Engineer: What surface does this nanobody cover on its target, the ribonuclease P protein component from the Nitrospinae/Tectomicrobia group?

The target is: MRIRRGAEFALVLRKGRKRGNPLFTLHILRTEGAAVRLGVIASRGAGGAVQRNRAKRLLREAFRRLRPGLPPGLDMVAVAKRPLAEAGLSDVEGALRDALDRSGR

The starting nanobody is: EVQLVESGGGLVQPGGSLTLSCAASGSSVSRYTMAWYRQAPGKKRELVAGIVPGGLKWYMDSVKGRFTISRDNAKNSVYLQMNSLRAEDTAVYYCAAHGYVEGVYRNYWGQGTLVTVSS

Backbone model:
Amino acid sequence: MRIRRGAEFALVLRKGRKRGNPLFTLHILRTEGAAVRLGVIASRGAGGAVQRNRAKRLLREAFRRLRPGLPPGLDMVAVAKRPLAEAGLSDVEGALRDALDRSGR
Amino acid sequence: EVQLVESGGGLVQPGGSLTLSCAASGSSVSRYTMAWYRQAPGKKRELVAGIVPGGLKWYMDSVKGRFTISRDNAKNSVYLQMNSLRAEDTAVYYCAAHGYVEGVYRNYWGQGTLVTVSS
């Protein structure tokens, strides 16, 4: 489940709650719909093309593993940082779970 | 269990330098992502720098070129070299360890060390 439209990315980045860690920054916005969606941003600051593609795959895979346990009505944008490309999937999943646990009660 | 103790904070003039140290005990932190966070009065804690076990580093934009994170696994320690300090760098600085150990995601935090940059 992906955010694919630029206006939707911009809204989450502008209005969402922000949680940072060494692998990524997560922006979290509650929505009125039922969908739980993730957009991933990996700019040149996150590395070369190979590293950016790996970062996107890791975040999407970690999200896929966590999504069944998430409440409805969530739009999220993860902004990858350079170290993410060298992280293991378990650490990315753990960091994503941790960021989501801290966003609300 | 990991315990983290920061040191090296203090009062320094703008343009000065400080080295913060984070000594870990209890267990090795070599497989953890290590990070420095800071919290200024009335503000939320923010990530300053991070270093993964593989050595890649990240810095917040405002400290790039001025701060350097490093780790010394033999001493179970992490450092933050802070150069060209500015008033806006004034904060309590926290060392943190993040990662999975034996199937459990762990976050460990130090108690913090105060850095004051003032004329």

Analyst: With each chain numbered sequentially, it covers three target patches. Binder T33, L47 and H98 gather around P22, CDR2 lies over K81 through E86, and CDR3 follows the helix from S90 to D98. All structures and outcomes here come from computation rather than measurement.

Engineer: Taking that as the parent sequence, what does V52F/Y105E do?

Analyst: It is predicted to diminish binding sharply. In the parent, V52 rests on target P83, and Y105 on target G94, A95 and D98. The variant has no reliable placement. Crowding at the proline or repulsion from the aspartate could be responsible.

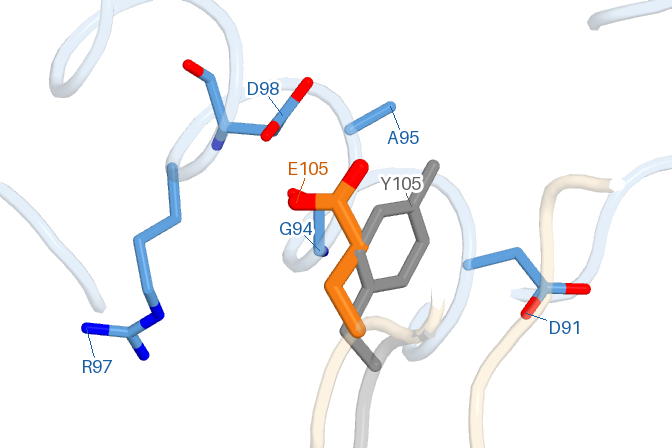
Y105E overlaid on the parent pose near target G94, A95 and D98, with the old side chain gray, the new orange and target residues blue. Only one of the repeated predictions is pictured each time, with dashes for its possible hydrogen bonds; only those that persist from model to model count as bonds in the text.

Engineer: What about N107D?

Analyst: This mutation is expected to reduce affinity greatly. N107 in CDR3 hydrogen-bonds to target D98. Aspartate would bring two negative charges together, which may explain why no convincing complex emerges.

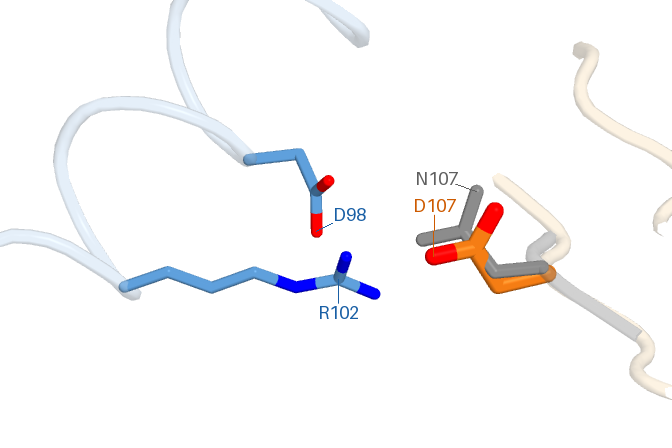
N107D on the parent pose, beside target D98 and R102.

Engineer: And N107S?

Analyst: Predicted affinity is essentially unchanged, so the parent stays. Serine only grazes target D98, and binder Y100 leaves target G94, while the backbone of binder L56 gains a hydrogen bond to target E86. The bond to D98 therefore seems dispensable.

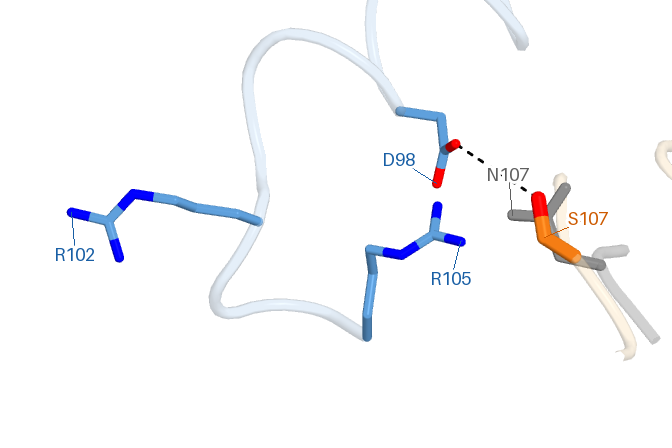
N107S with target D98, R102 and R105.

Engineer: How does Y105H fare?

Analyst: It is predicted to diminish binding severely, leaving the docking uncertain. Histidine's smaller, more polar ring probably cannot replace tyrosine across target G94, A95 and D98, where the small glycine and alanine leave room for a broad ring.

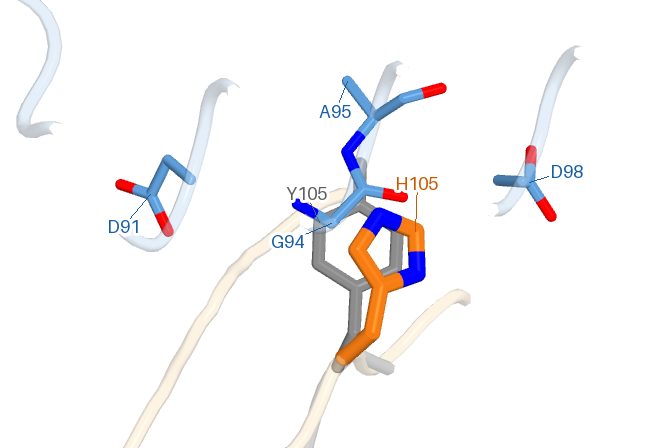
Y105H on the parent pose, facing target G94, A95 and D98.

Engineer: What happens with W58Y?

Analyst: It is expected to enhance affinity and joins the parent sequence. Tyrosine keeps tryptophan's contacts with target K81 and P83, and framework L47 now reaches K81 too. The smaller ring may let the surfaces settle closer.

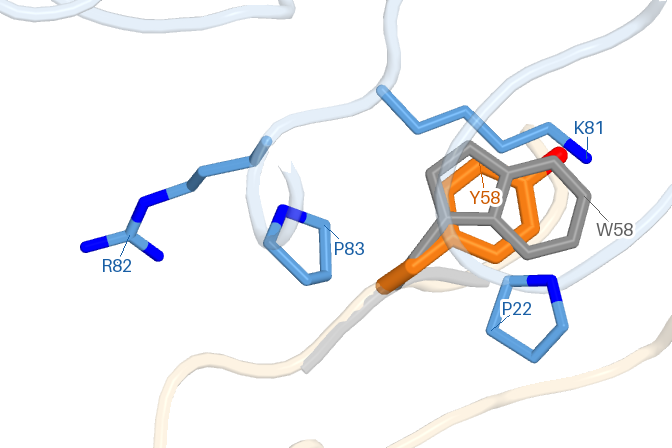
W58Y among target P22, K81, R82 and P83.

Engineer: And A35Y, in CDR1?

Analyst: The prediction is for greatly diminished binding. Alanine just brushes target P22, and the tyrosine variant cannot be placed confidently. There is probably too little space for a ring.

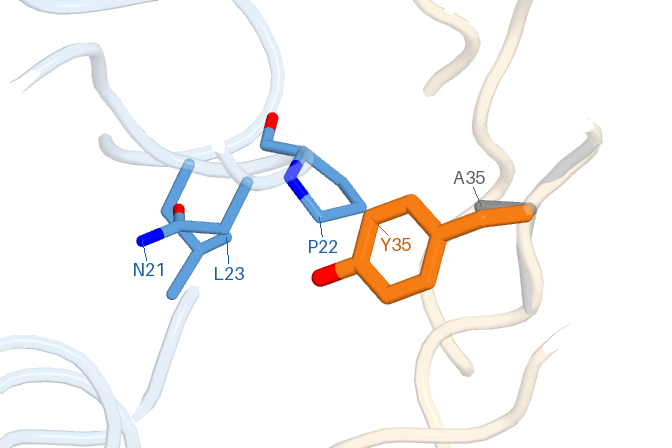
A35Y on the parent pose, near target N21, P22 and L23.

Engineer: What does H98N do?

Analyst: It is expected to reduce affinity steeply. H98 in CDR3 lies against target P22, whereas asparagine yields no dependable arrangement. Proline often pairs well with aromatic rings, and a short amide may be a poor substitute.

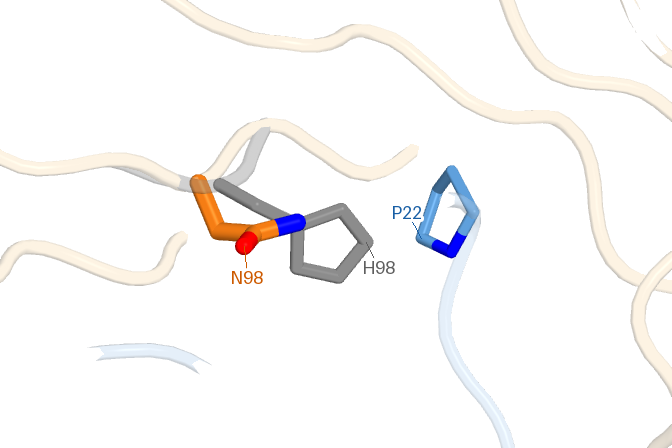
H98N on the parent pose, next to target P22.

Engineer: How about H98W/Y100K?

Analyst: Together they are predicted to diminish binding markedly. In the current parent, H98 meets target P22, while Y100 covers target S90 and G94 and hydrogen-bonds to the S90 backbone. The variant's position is uncertain, and the effects of tryptophan's bulk and lysine's charge cannot be separated.

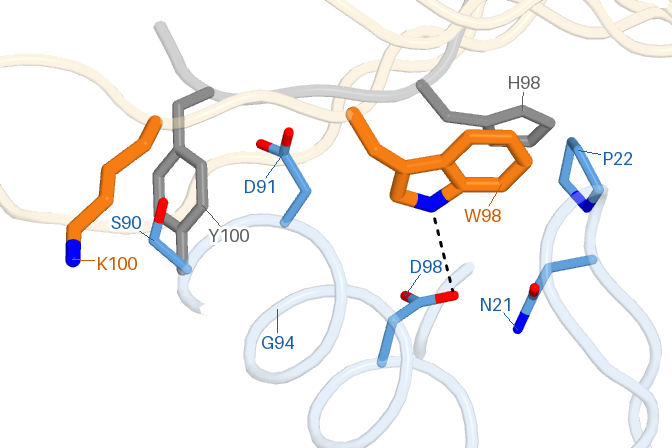
H98W/Y100K with target P22, S90, D91 and G94.

Engineer: What comes of G54K/K57F?

Analyst: The pair is predicted to boost binding, and both mutations carry forward. Binder G54 scarcely reaches target E86, but lysine packs against it, plausibly helped by their opposite charges. Binder position 57 only skims target R82 and P83 with either side chain. Neither mutation appears alone, so the credit stays with the pair.

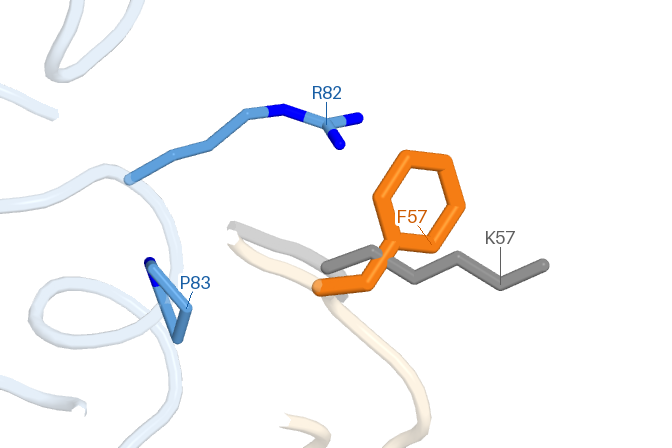
K57F beside target R82 and P83.

Engineer: And N107W?

Analyst: Expect substantially reduced affinity. The parent's hydrogen bond to target D98 gives way to an unresolved binding mode. Since serine is tolerated here, excess bulk is a likelier cause than the missing bond.

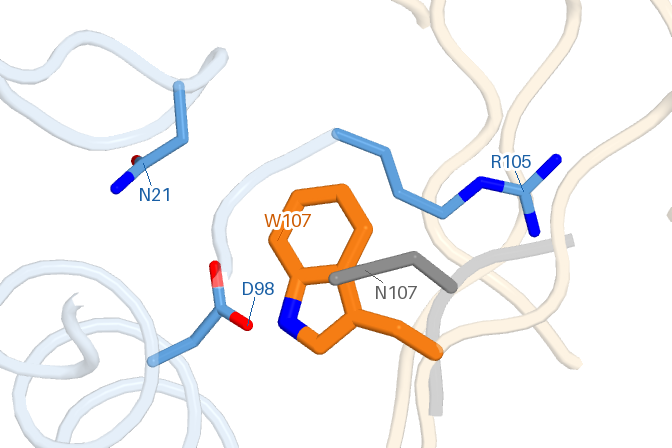
N107W with target N21, D98 and R105.

Engineer: Where does H98L/Y105Q land?

Analyst: This variant is predicted to diminish binding drastically. It removes the rings lying on target P22 and on target G94, A95 and D98, and no trustworthy fit remains. Either loss might suffice.

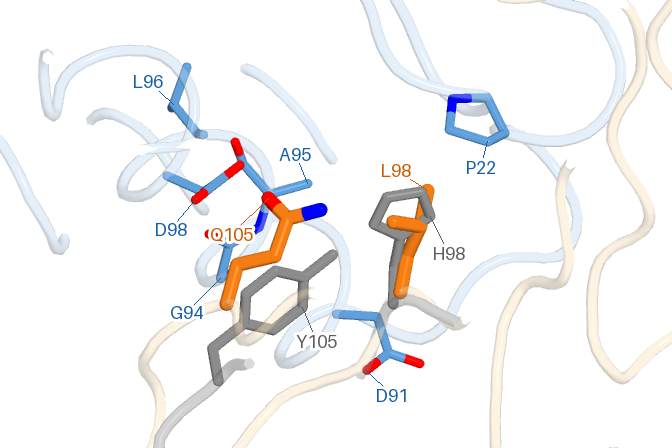
H98L/Y105Q on the parent pose, with target P22, G94, A95 and D98.

Engineer: What about G99P/Y105F?

Analyst: It is expected to reduce affinity heavily. Binder G99 lightly touches target D91, and Y105 sits farther along that helix, but the variant's contacts are unclear. Proline could distort CDR3, or the tyrosine hydroxyl could matter.

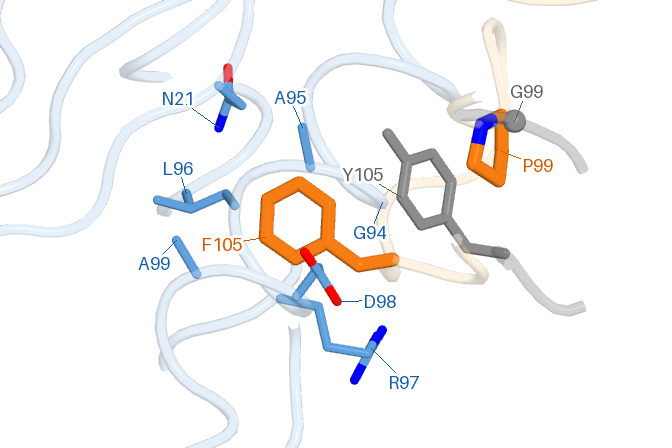
G99P/Y105F on the parent pose, along target G94, A95 and D98.

Engineer: How does Y58F/Y100S compare?

Analyst: It is predicted to diminish binding. F58 still meets target K81 and P83. S100 keeps the bond to the target S90 backbone and trades ring packing for hydrogen bonds to target D91. Meanwhile, binder L47 loses target N21 and binder L56 loses target R82, so looser packing may be the cost.

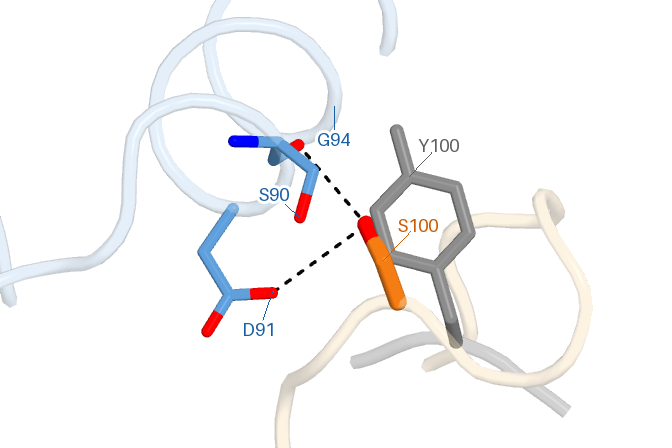
Y100S against target S90, D91 and G94.

Engineer: And Y100N alone?

Analyst: That is expected to leave affinity about the same, and the parent keeps tyrosine. Asparagine makes the same trade as serine, giving up packing on target S90 and G94 for bonds to D91. This hints that Y58F contributes to the previous decline, though serine and asparagine need not behave alike.

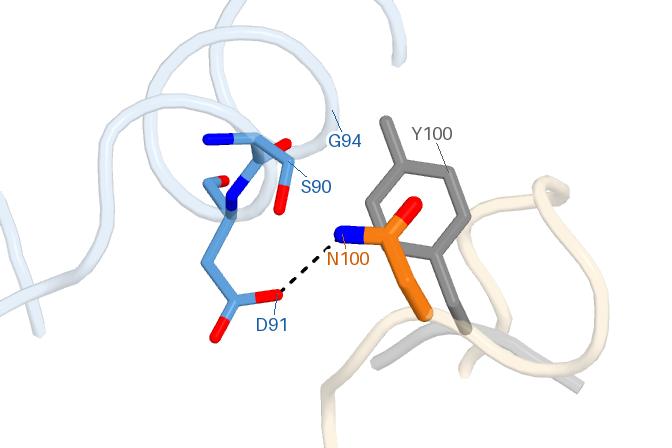
Y100N against target S90, D91 and G94.

Engineer: What does L56V change?

Analyst: It is expected to enhance affinity and enters the parent sequence. Valine retains leucine's contacts with target R82, P83 and E86. Binder Y100 gains a hydrogen bond to the target G94 backbone, although binder K54 now approaches the similarly charged target R54. The shorter side chain may allow a better overall seating.

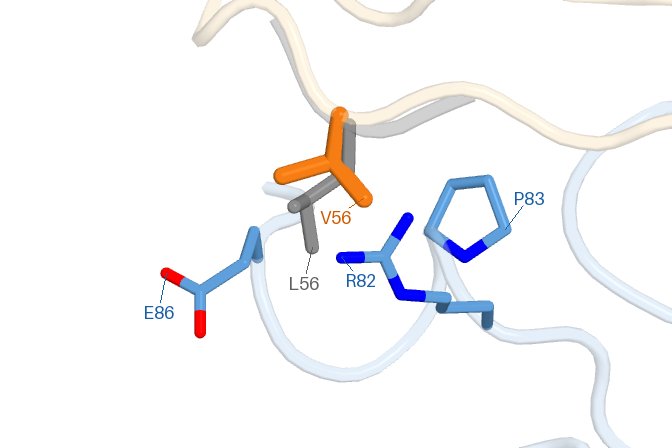
L56V with target R82, P83 and E86.

Engineer: And K54Y?

Analyst: The mutation is predicted to diminish binding strongly, with no clear docking. It removes the positive charge near target R54, but also replaces the lysine lying against target E86. A rigid ring may fit badly where glycine or flexible lysine is accommodated.

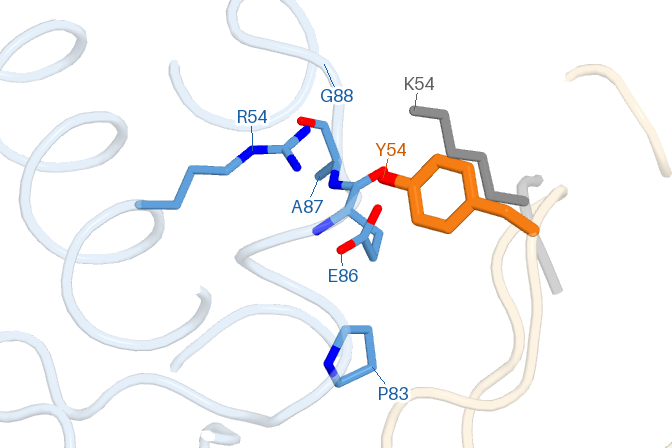
K54Y on the parent pose, near target R54, P83 and E86.

Engineer: What is the effect of V52T?

Analyst: It is expected to reduce affinity greatly. Threonine still touches target P83, but binder Y100 loses its bond to target G94, and binder K54 moves away from target R54. Threonine is close to valine in size, so the likely problem is a hydroxyl in a nonpolar contact.

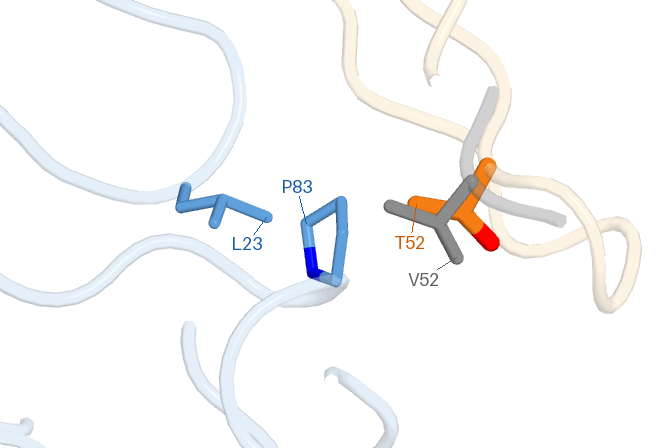
V52T beside target L23 and P83.

Engineer: Which design is best overall?

Analyst: The one carrying G54K/L56V/K57F/W58Y, all in CDR2. It has a confidently modelled interface, and the combination is predicted to boost binding greatly over the start.

Its sequence is: EVQLVESGGGLVQPGGSLTLSCAASGSSVSRYTMAWYRQAPGKKRELVAGIVPKGVFYYMDSVKGRFTISRDNAKNSVYLQMNSLRAEDTAVYYCAAHGYVEGVYRNYWGQGTLVTVSS

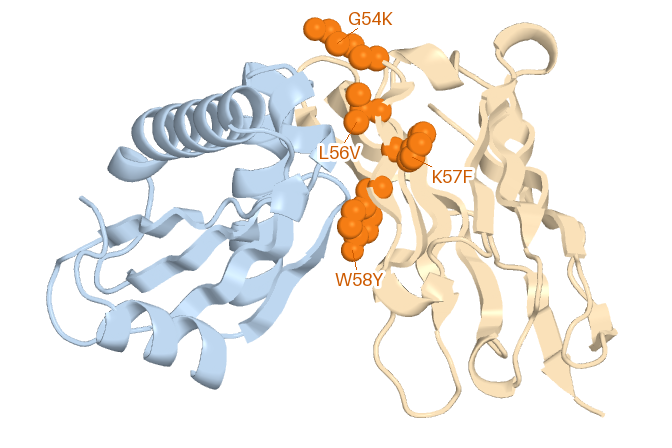
The whole final complex, with the target pale blue, the binder pale orange and the G54K/L56V/K57F/W58Y side chains as orange spheres.

Engineer: What does this target want from a binder?

Analyst: The predictions favor closely fitted packing around two target prolines. At P22, that means binder T33, L47 and H98, with alanine rather than tyrosine at 35. Around P83, it means compact, nonpolar valines at binder 52 and 56 and tyrosine at 58. Binder K54, beside target E86, is favored in combination with F57.

Along the target helix, they favor keeping binder Y105. Position 100 accepts tyrosine for packing or asparagine for hydrogen bonding, and 107 suits a small, neutral, polar side chain. They argue against histidine at 105, asparagine at 98, threonine at 52, large rings at 35, 54 or 107, and an acid facing target D98.